# Reading mutations in a minibinder for ClpS

The target is ClpS, the ATP-dependent Clp protease adapter protein. Its binding site here combines loops with neighbouring stretches of helix.

Target sequence: MPVHPSSVTTLPPRAAAAAPAPTRRAAPAATPAETAEPDRPWVTIVHNDPVNLMSYVSYVFRSYFGFTEARAEQLMLDVHNKGRAVVSNGTREEMERDVQAMHGYGLWATLSQDR

Starting binder, 94 residues: SLKEEAKELLKEYKKLLKQAKKALKEVKGDGDSEKFLEEAKQFKDTMEEYKEAFFEYLENGELTREIYEIYKQKLLALKLEFKFFVEEREKAKQ

Predicted starting complex, target first:
């Protein structure tokens, strides 16, 4: 069995992509997304997708979430080395929006409930 | 029709792949950093694989509207990623 992109001939591992995502404002980069509010049990998880360039992933994290260069790089390295990273937390609706934004950038992302 | 839309999308995949192949040749010829060489190779290989996968869906009569939309959205994302690559390479030359 050839080991090549035939593994993607069915469908990409991501949910169906949305329209190109809007840029999230930069304020969350200076304030951690995990504000410790009791009613925010949902997270957005970005998974390692070998087709994505590491520099592109870091760029998306800076551009959409407004992270500093250092934090975006750390999160990208978590995706690359650990297979995934939590990049946002909040309400279900907020995280659904973030997941759709990641799909719009071509990243593999899922919604998960922290609790 | 879905078949006609799919043929147009395939042309767009072929066009971007041609650009990726050209970029790879330029990176090799210019002696760019190892980073840009690795990225150009990865991008070209990814484009070939996605184009071939989409072509197979079309040729085998297995293409659905859902599959078409997924590949259309992936192409848009790949265009953004390629544009980013080109811009970063140009910045490195300046």
């Amino acid at each position: 069995m050839p080991v090549h992109p035939s593994s993607v001939t069915t469908l990409p591992p991501r949910a169906a992509a949305a329209a190109p995502a809007p840029t999230r404002r930069a304020a969350p980069a200076a304030t951690p997304a995990e504000t410790a509010e009791p009613d925010r049990p949902w997270v957005t998880i970005v998974h390692n997708d070998p087709v994505n360039l590491m520099s592109y992933v870091s760029y998306v994290f800076r551009s959409y979430f407004g992270f500093t260069e250092a934090r975006a790089e750390q999160l990208m390295l978590d995706v690359h080395n650990k297979g995934r990273a939590v990049v946002s937390n909040g309400t279900r609706e907020e995280m659904e929006r973030d997941v759709q934004a990641m799909h719009g950038y071509g990243l593999w992302a899922t919604l998960s409930q922290d609790r | 029709s879905l078949k006609e839309e799919a043929k147009e999308l395939l042309k767009e995949y072929k066009k971007l792949l041609k650009q990726a192949k050209k970029a790879l040749k330029e990176v090799k010829g210019d002696g760019d950093s190892e980073k840009f060489l690795e990225e150009a190779k990865q991008f070209k290989d990814t484009m070939e694989e996605y184009k071939e996968a989409f072509f197979e869906y079309l040729e085998n009569g297995e293409l659905t509207r859902e599959i078409y939309e997924i590949y259309k959205q992936k192409l848009l994302a790949l265009k953004l990623e390629f544009k980013f690559f080109v811009e970063e390479r140009e910045k490195a030359k300046q």

The site includes the target's loop from Asp49 to Leu53, followed by the helical Ser55, Tyr56 and Tyr59, along with His103 to Gly106 and parts of the N-terminal segment. Nothing here is measured: both the structures and the outcomes come from computational prediction.

Each variant makes one mutation in the running best, which at first is the starting binder.

## 1. Binder position 84, helix 3

Is the binder predicted to be worse after p.Phe84Leu than the running best is?

Result: Yes, it is predicted to bind far worse. Phe84 rests against target Ser55, Tyr56 and Tyr59, whereas the leucine variant cannot be placed reliably on the target. Leucine is also hydrophobic, so the broad aromatic ring is probably what suits these tyrosines. Phe84 stays.

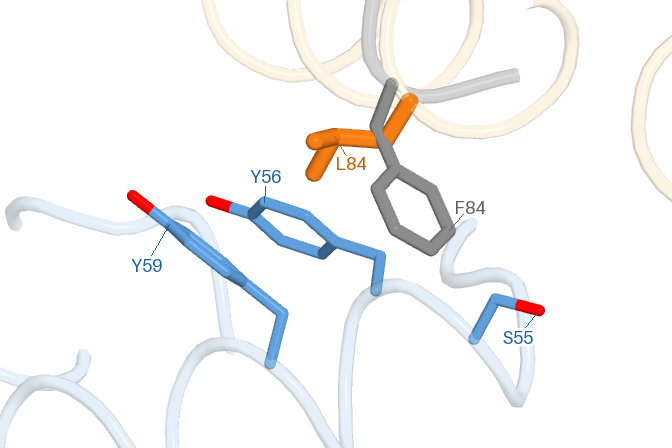
The p.Phe84Leu site, with the old side chain gray, the new one orange, and target Ser55, Tyr56 and Tyr59 blue. Only one of the repeated predictions is pictured each time, with dashes for its possible hydrogen bonds; some don't hold up in repeat predictions, and the text doesn't count them.

## 2. Binder position 80, helix 3

Does p.Leu80Val affect how the binder binds the target?

Result: It seems to, as predicted binding weakens sharply. Leu80 only grazes target Tyr56 and Gly104, yet with valine no dependable arrangement of the complex emerges. Such light contacts hardly explain the loss. Valine is shorter and less suited to helices, so it may leave a gap or unsettle helix 3. Leu80 stays.

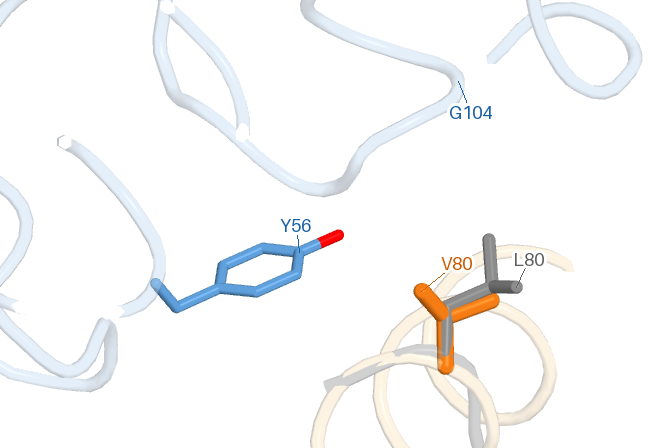
The p.Leu80Val variant on the earlier pose, beside target Tyr56 and Gly104.

## 3. Binder position 70, helix 3

Does p.Ile70Tyr leave the target bound more firmly than the running best does?

Result: Yes, far more firmly in the prediction. Ile70 lies against target Leu11 and Pro12, while Tyr70 merely brushes Pro12, and the binder shifts. These contacts do not explain the gain, though the larger ring may favor a better overall seating. This variant becomes the running best.

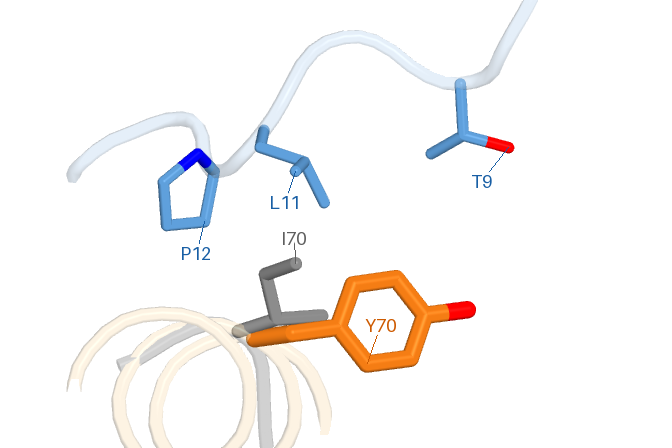
The p.Ile70Tyr site in the new pose, with target Thr9, Leu11 and Pro12.

## 4. Binder position 77, helix 3

How does predicted affinity change with p.Ala77His?

Result: Predicted affinity falls steeply. Ala77 sits against target Gly106. Histidine keeps that contact, reaches target Val51 and Tyr56, and hydrogen-bonds to target Asn52. The binder moves, and its Glu38 and Glu39 gain hydrogen bonds too. However, binder Lys74 loses its salt bridge to target Asp49 and its contact with Val51, and binder Leu80 leaves target Tyr105. The ring probably wedges apart a close fit. Ala77 stays.

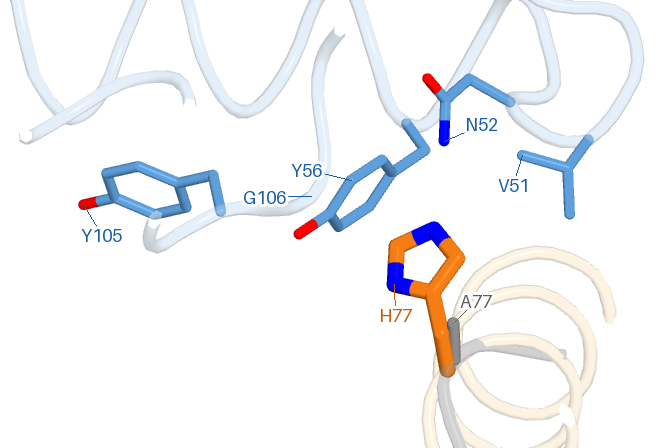
The p.Ala77His site in the new pose, with target Val51, Asn52, Tyr56, Tyr105 and Gly106.

## 5. Binder position 39, helix 2

Is the p.Glu39Met variant predicted to bind the target more strongly?

Result: No, it is predicted to bind much more weakly. Glu39 leans on target Leu53 and hydrogen-bonds to target Ser55. Methionine only skims both, and the pose changes. Without a carboxylate, it probably cannot anchor this part of helix 2 to the serine. Glu39 stays.

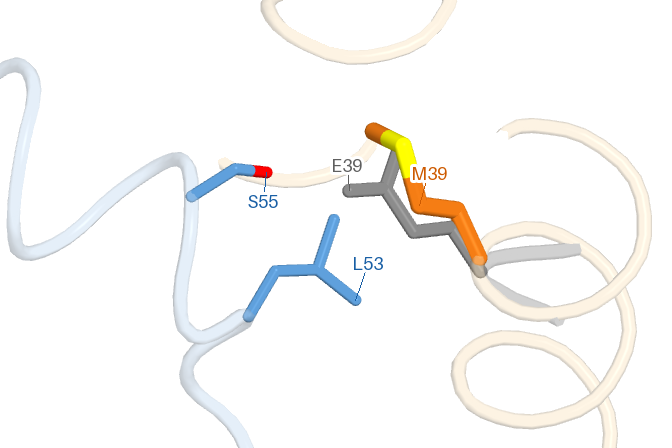
The p.Glu39Met site in the new pose, with target Leu53 and Ser55.

## 6. Binder position 43, helix 2

Is p.Phe43Leu bad news for binding?

Result: No, it is good news, as predicted binding improves. Phe43 has no lasting contact with the target, but Leu43 nestles against target Leu53. Binder Gln42 also gains hydrogen bonds to the backbone of target Pro50 and Asn52. The smaller hydrophobic side chain may let helix 2 settle against the loop. The mutation joins Tyr70 in the running best.

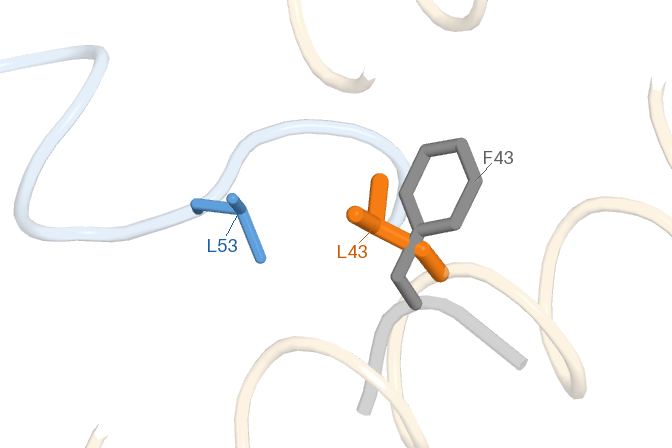
The p.Phe43Leu site beside target Leu53.

## 7. Binder position 81, helix 3

Is this a worse binder after p.Glu81Trp than the running best is?

Result: Yes, it is predicted to bind far worse. Glu81 fits against target Asn52 and Tyr56, hydrogen-bonding to Asn52 and the backbone of target Leu53. With tryptophan, the prediction finds no convincing placement. The bulky indole probably crowds the loop and cannot reproduce those bonds. The mutation is dropped.

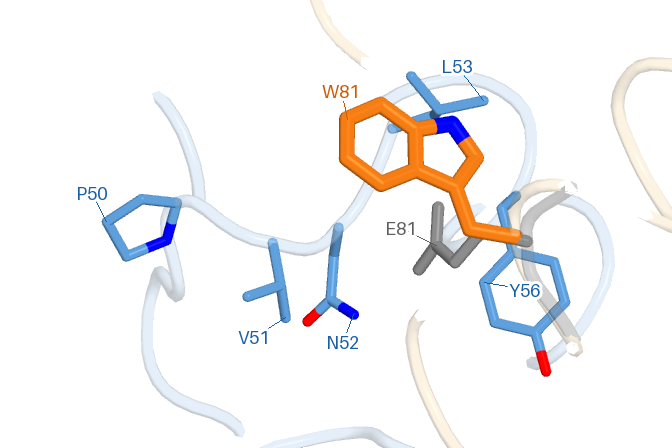
The p.Glu81Trp variant on the earlier pose, with target Pro50 to Leu53 and Tyr56.

## 8. Binder position 77, helix 3

Does p.Ala77Arg have any effect on binding to the target?

Result: It seems to, with predicted binding much weaker. Like alanine, arginine contacts target Gly106. Binder Glu39 and Thr46 gain backbone hydrogen bonds to target Ser55 and Pro50, respectively, but helix 3 loses ground: its Gln73, Lys74 and Leu80 part from target His103, Val51 and Tyr105. Together with the histidine result, this suggests there is room only for a small side chain. Ala77 stays.

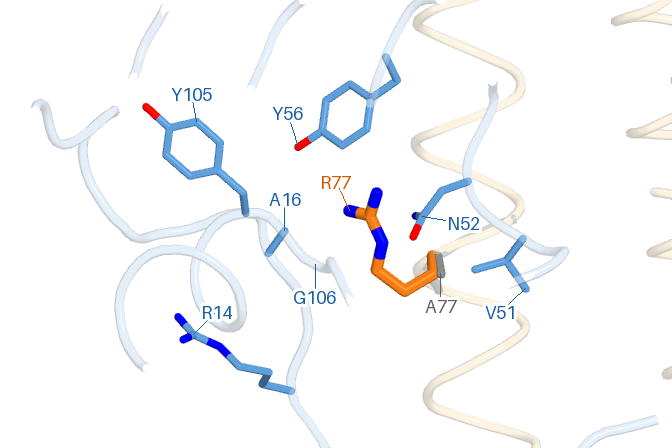
The p.Ala77Arg site in the new pose, with target residues including Val51, Tyr105 and Gly106.

## 9. Binder position 81, helix 3

With p.Glu81Asn, is the target held more firmly than by the running best?

Result: Yes, the modelled hold is firmer. Asparagine gives up glutamate's hydrogen bond to target Asn52 but bonds to the backbone of target Val51 as well as Leu53. It still lies against target Asn52 and Tyr56, and now against Leu53 too. In the adjusted pose, binder Ala77 meets target Val51. A compact amide, able to donate and accept hydrogen bonds, plausibly matches this loop's backbone better than a carboxylate or an indole. Asn81 joins Leu43 and Tyr70 in the running best.

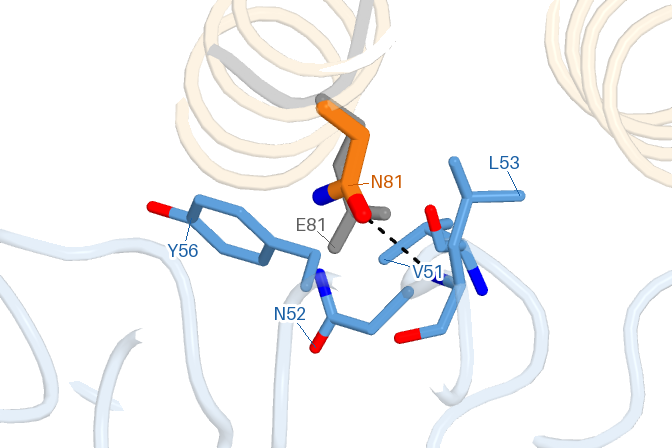
The p.Glu81Asn site in the new pose, with target Val51, Asn52, Leu53 and Tyr56.

## 10. Binder position 71, helix 3

What change in predicted affinity follows p.Tyr71Ile?

Result: Predicted affinity holds about steady. Neither tyrosine nor isoleucine stays in touch with the target, so the ring and hydroxyl probably add little to the interface. The running best is unchanged.

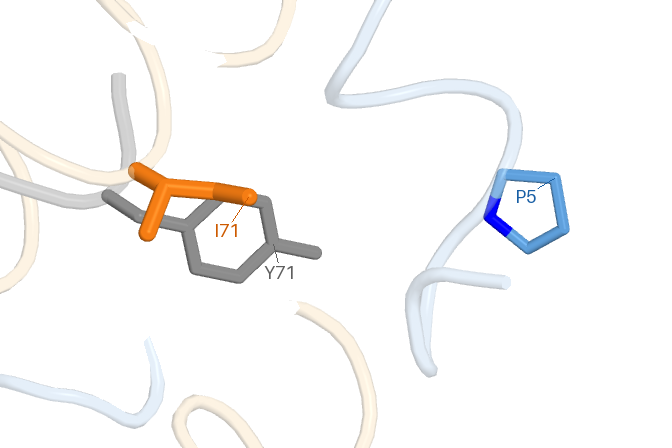
The p.Tyr71Ile site with target Pro5.

## 11. Binder position 57, helix 2

Is the p.Tyr57Val variant expected to bind more strongly?

Result: No, its predicted binding is comparable. Tyr57 just reaches target Pro5, and the shorter valine has no persistent partner. The binder shifts and its Lys74 loses contact with target Val51, which suggests that neither contact is essential. Tyr57 stays.

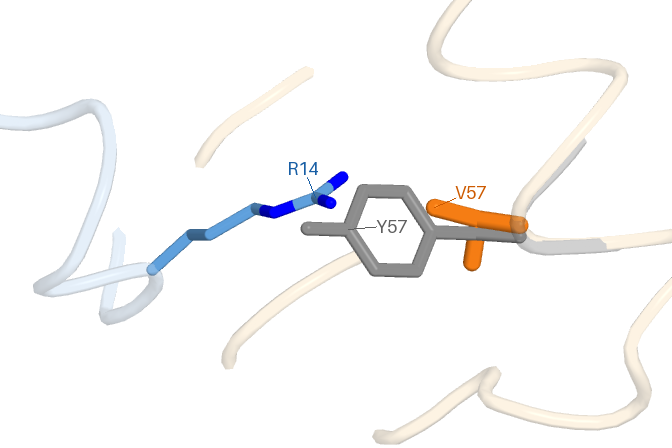
The p.Tyr57Val site in the new pose, with target Arg14.

## 12. Binder position 73, helix 3

Does p.Gln73Glu spell bad news for binding?

Result: No, the prediction is neither good nor bad. Gln73 hydrogen-bonds to the backbone of target His103. Glutamate, lacking the amide donor, keeps no regular target contact. The pose moves and binder Asn81 no longer rests against target Leu53. The His103 bond appears dispensable, but with nothing gained, Gln73 stays.

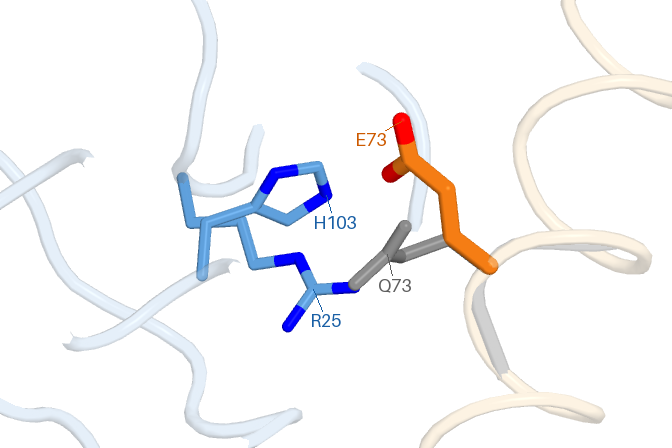
The p.Gln73Glu site in the new pose, with target Arg25 and His103.

## 13. Binder position 57, helix 2

Does p.Tyr57Glu make a worse binder than the running best?

Result: No, it is predicted to bind about the same. Glutamate trades a faint touch on target Pro5 for a salt bridge with target Arg14, while the pose changes and binder Lys74 leaves target Val51. Charge pairs often gain little over their interactions with water, and, as with valine, this position seems tolerant. Tyr57 stays.

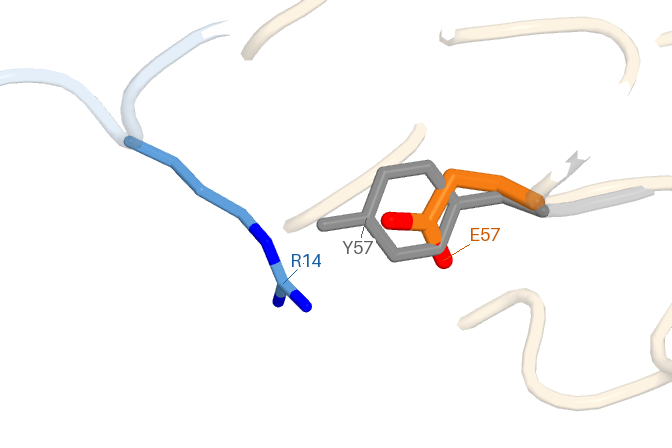
The p.Tyr57Glu site in the new pose, with target Arg14.

## 14. Binder position 66, helix 3

Does p.Glu66Arg alter how well the target is bound?

Result: It does not appear to in the prediction. Glu66 makes glancing contact with target Pro12, and arginine finds no stable partner as the binder repositions. Tolerance of a charge reversal suggests a peripheral position. Glu66 stays.

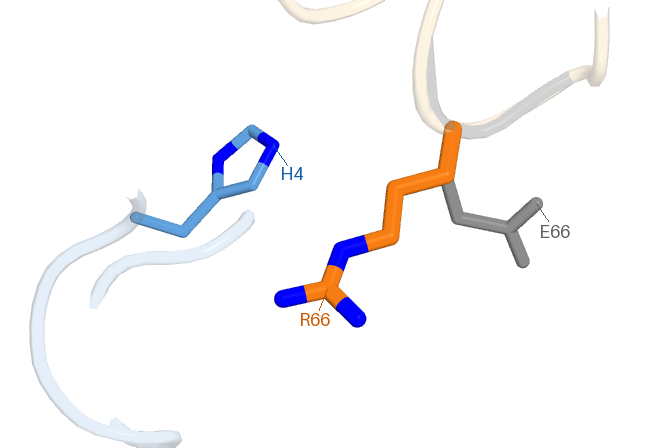
The p.Glu66Arg site in the new pose, with target His4.

## 15. Binder position 74, helix 3

Does p.Lys74Arg give a firmer grip on the target than the running best has?

Result: No, the predicted grip is about as firm. Both side chains form a salt bridge with target Asp49 and lie along Val51. The binder shifts, bringing its Tyr70 against target Leu11, while its Gln73, Ala77 and Asn81 give up some target contact. Preserving a long, positive side chain probably preserves this position's role. Lys74 stays.

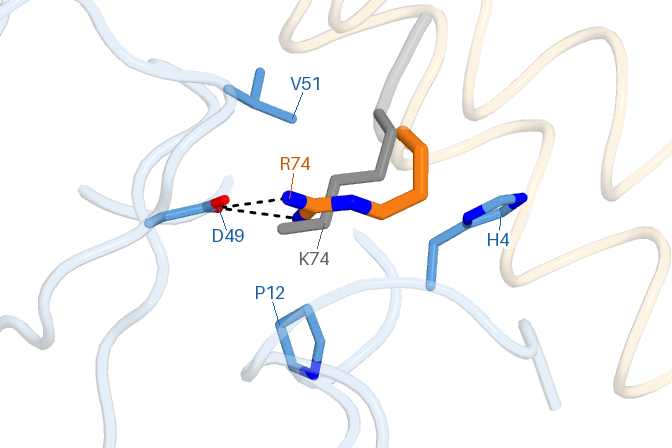
The p.Lys74Arg site with target His4, Pro12, Asp49 and Val51.

## 16. Binder position 50, helix 2

What does p.Tyr50Phe do to predicted affinity?

Result: Predicted affinity stays roughly level. Tyr50 contacts target Val51, and phenylalanine adds target Val3 and Pro50. Binder Tyr57 settles against target Pro5, and binder Tyr71 hydrogen-bonds to the backbone of target Val3. The hydroxyl at position 50 seems unnecessary, and the added contacts, mostly with a possibly mobile terminus, may be worth little. Tyr50 stays.

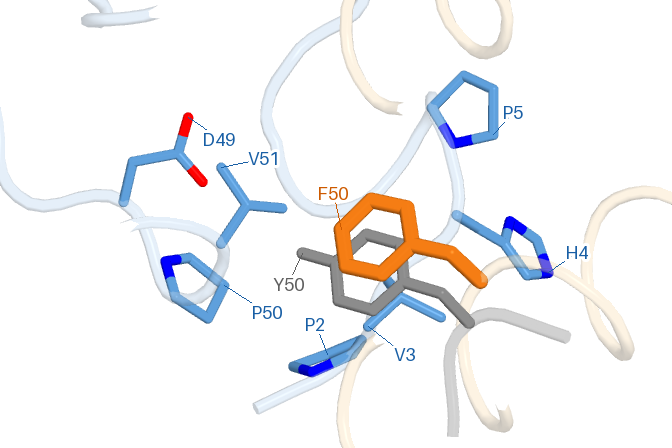
The p.Tyr50Phe site with target residues including Val3, Pro5, Pro50 and Val51.

## 17. Binder position 53, helix 2

Is stronger binding predicted for the p.Ala53Asp variant?

Result: No, predicted binding is comparable. Neither alanine nor aspartate engages the target consistently, so although the pose moves, the added charge probably lies outside the working interface. Ala53 stays.

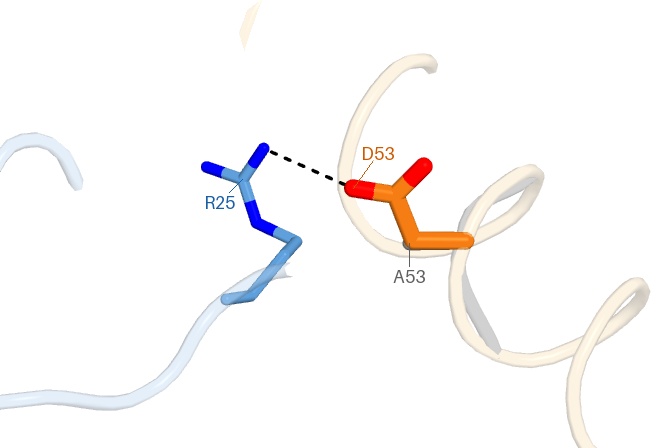
The p.Ala53Asp site in the new pose, with target Arg25.

## The overall best

Variant 9 is the overall best. It carries p.Phe43Leu, p.Ile70Tyr and p.Glu81Asn, has a confidently modelled interface, and is predicted to bind far better than the start.

Its sequence: SLKEEAKELLKEYKKLLKQAKKALKEVKGDGDSEKFLEEAKQLKDTMEEYKEAFFEYLENGELTREIYEYYKQKLLALKLNFKFFVEEREKAKQ

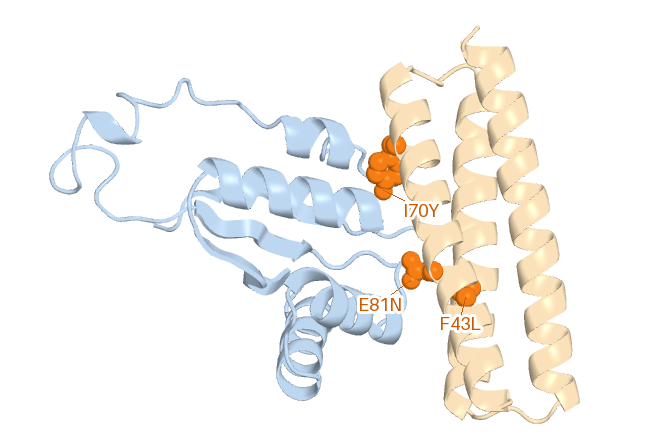
The whole final complex, with the target pale blue, the binder pale orange, and side chains that differ from the start as orange spheres.

## What ClpS wants from a binder

The predictions favor a close fit around the target loop from Asp49 to Leu53. Amides at binder positions 42 and 81 bond to its backbone, leucine at 43 meets target Leu53, and a positive side chain at 74, lysine or arginine, pairs with target Asp49. Binder Thr46, Tyr50 and Leu78 help cover target Val51.

Beside that loop, the predictions favor glutamate at binder position 39 for target Ser55, phenylalanine at 84 for target Tyr56 and Tyr59, leucine at 80 by target Tyr105, and a small alanine at 77 opposite target Gly106. Tyrosine is preferred to isoleucine at 70, where it lies against target Pro5 and Pro12 in the final complex, though the cause of its advantage is uncertain.

The changes tried at binder positions 50, 53, 57, 66, 71 and 73 make little predicted difference, even when they add contacts. The predictions argue against bulk at 77 or 81, smaller hydrophobic side chains at 80 or 84, and a nonpolar replacement at 39.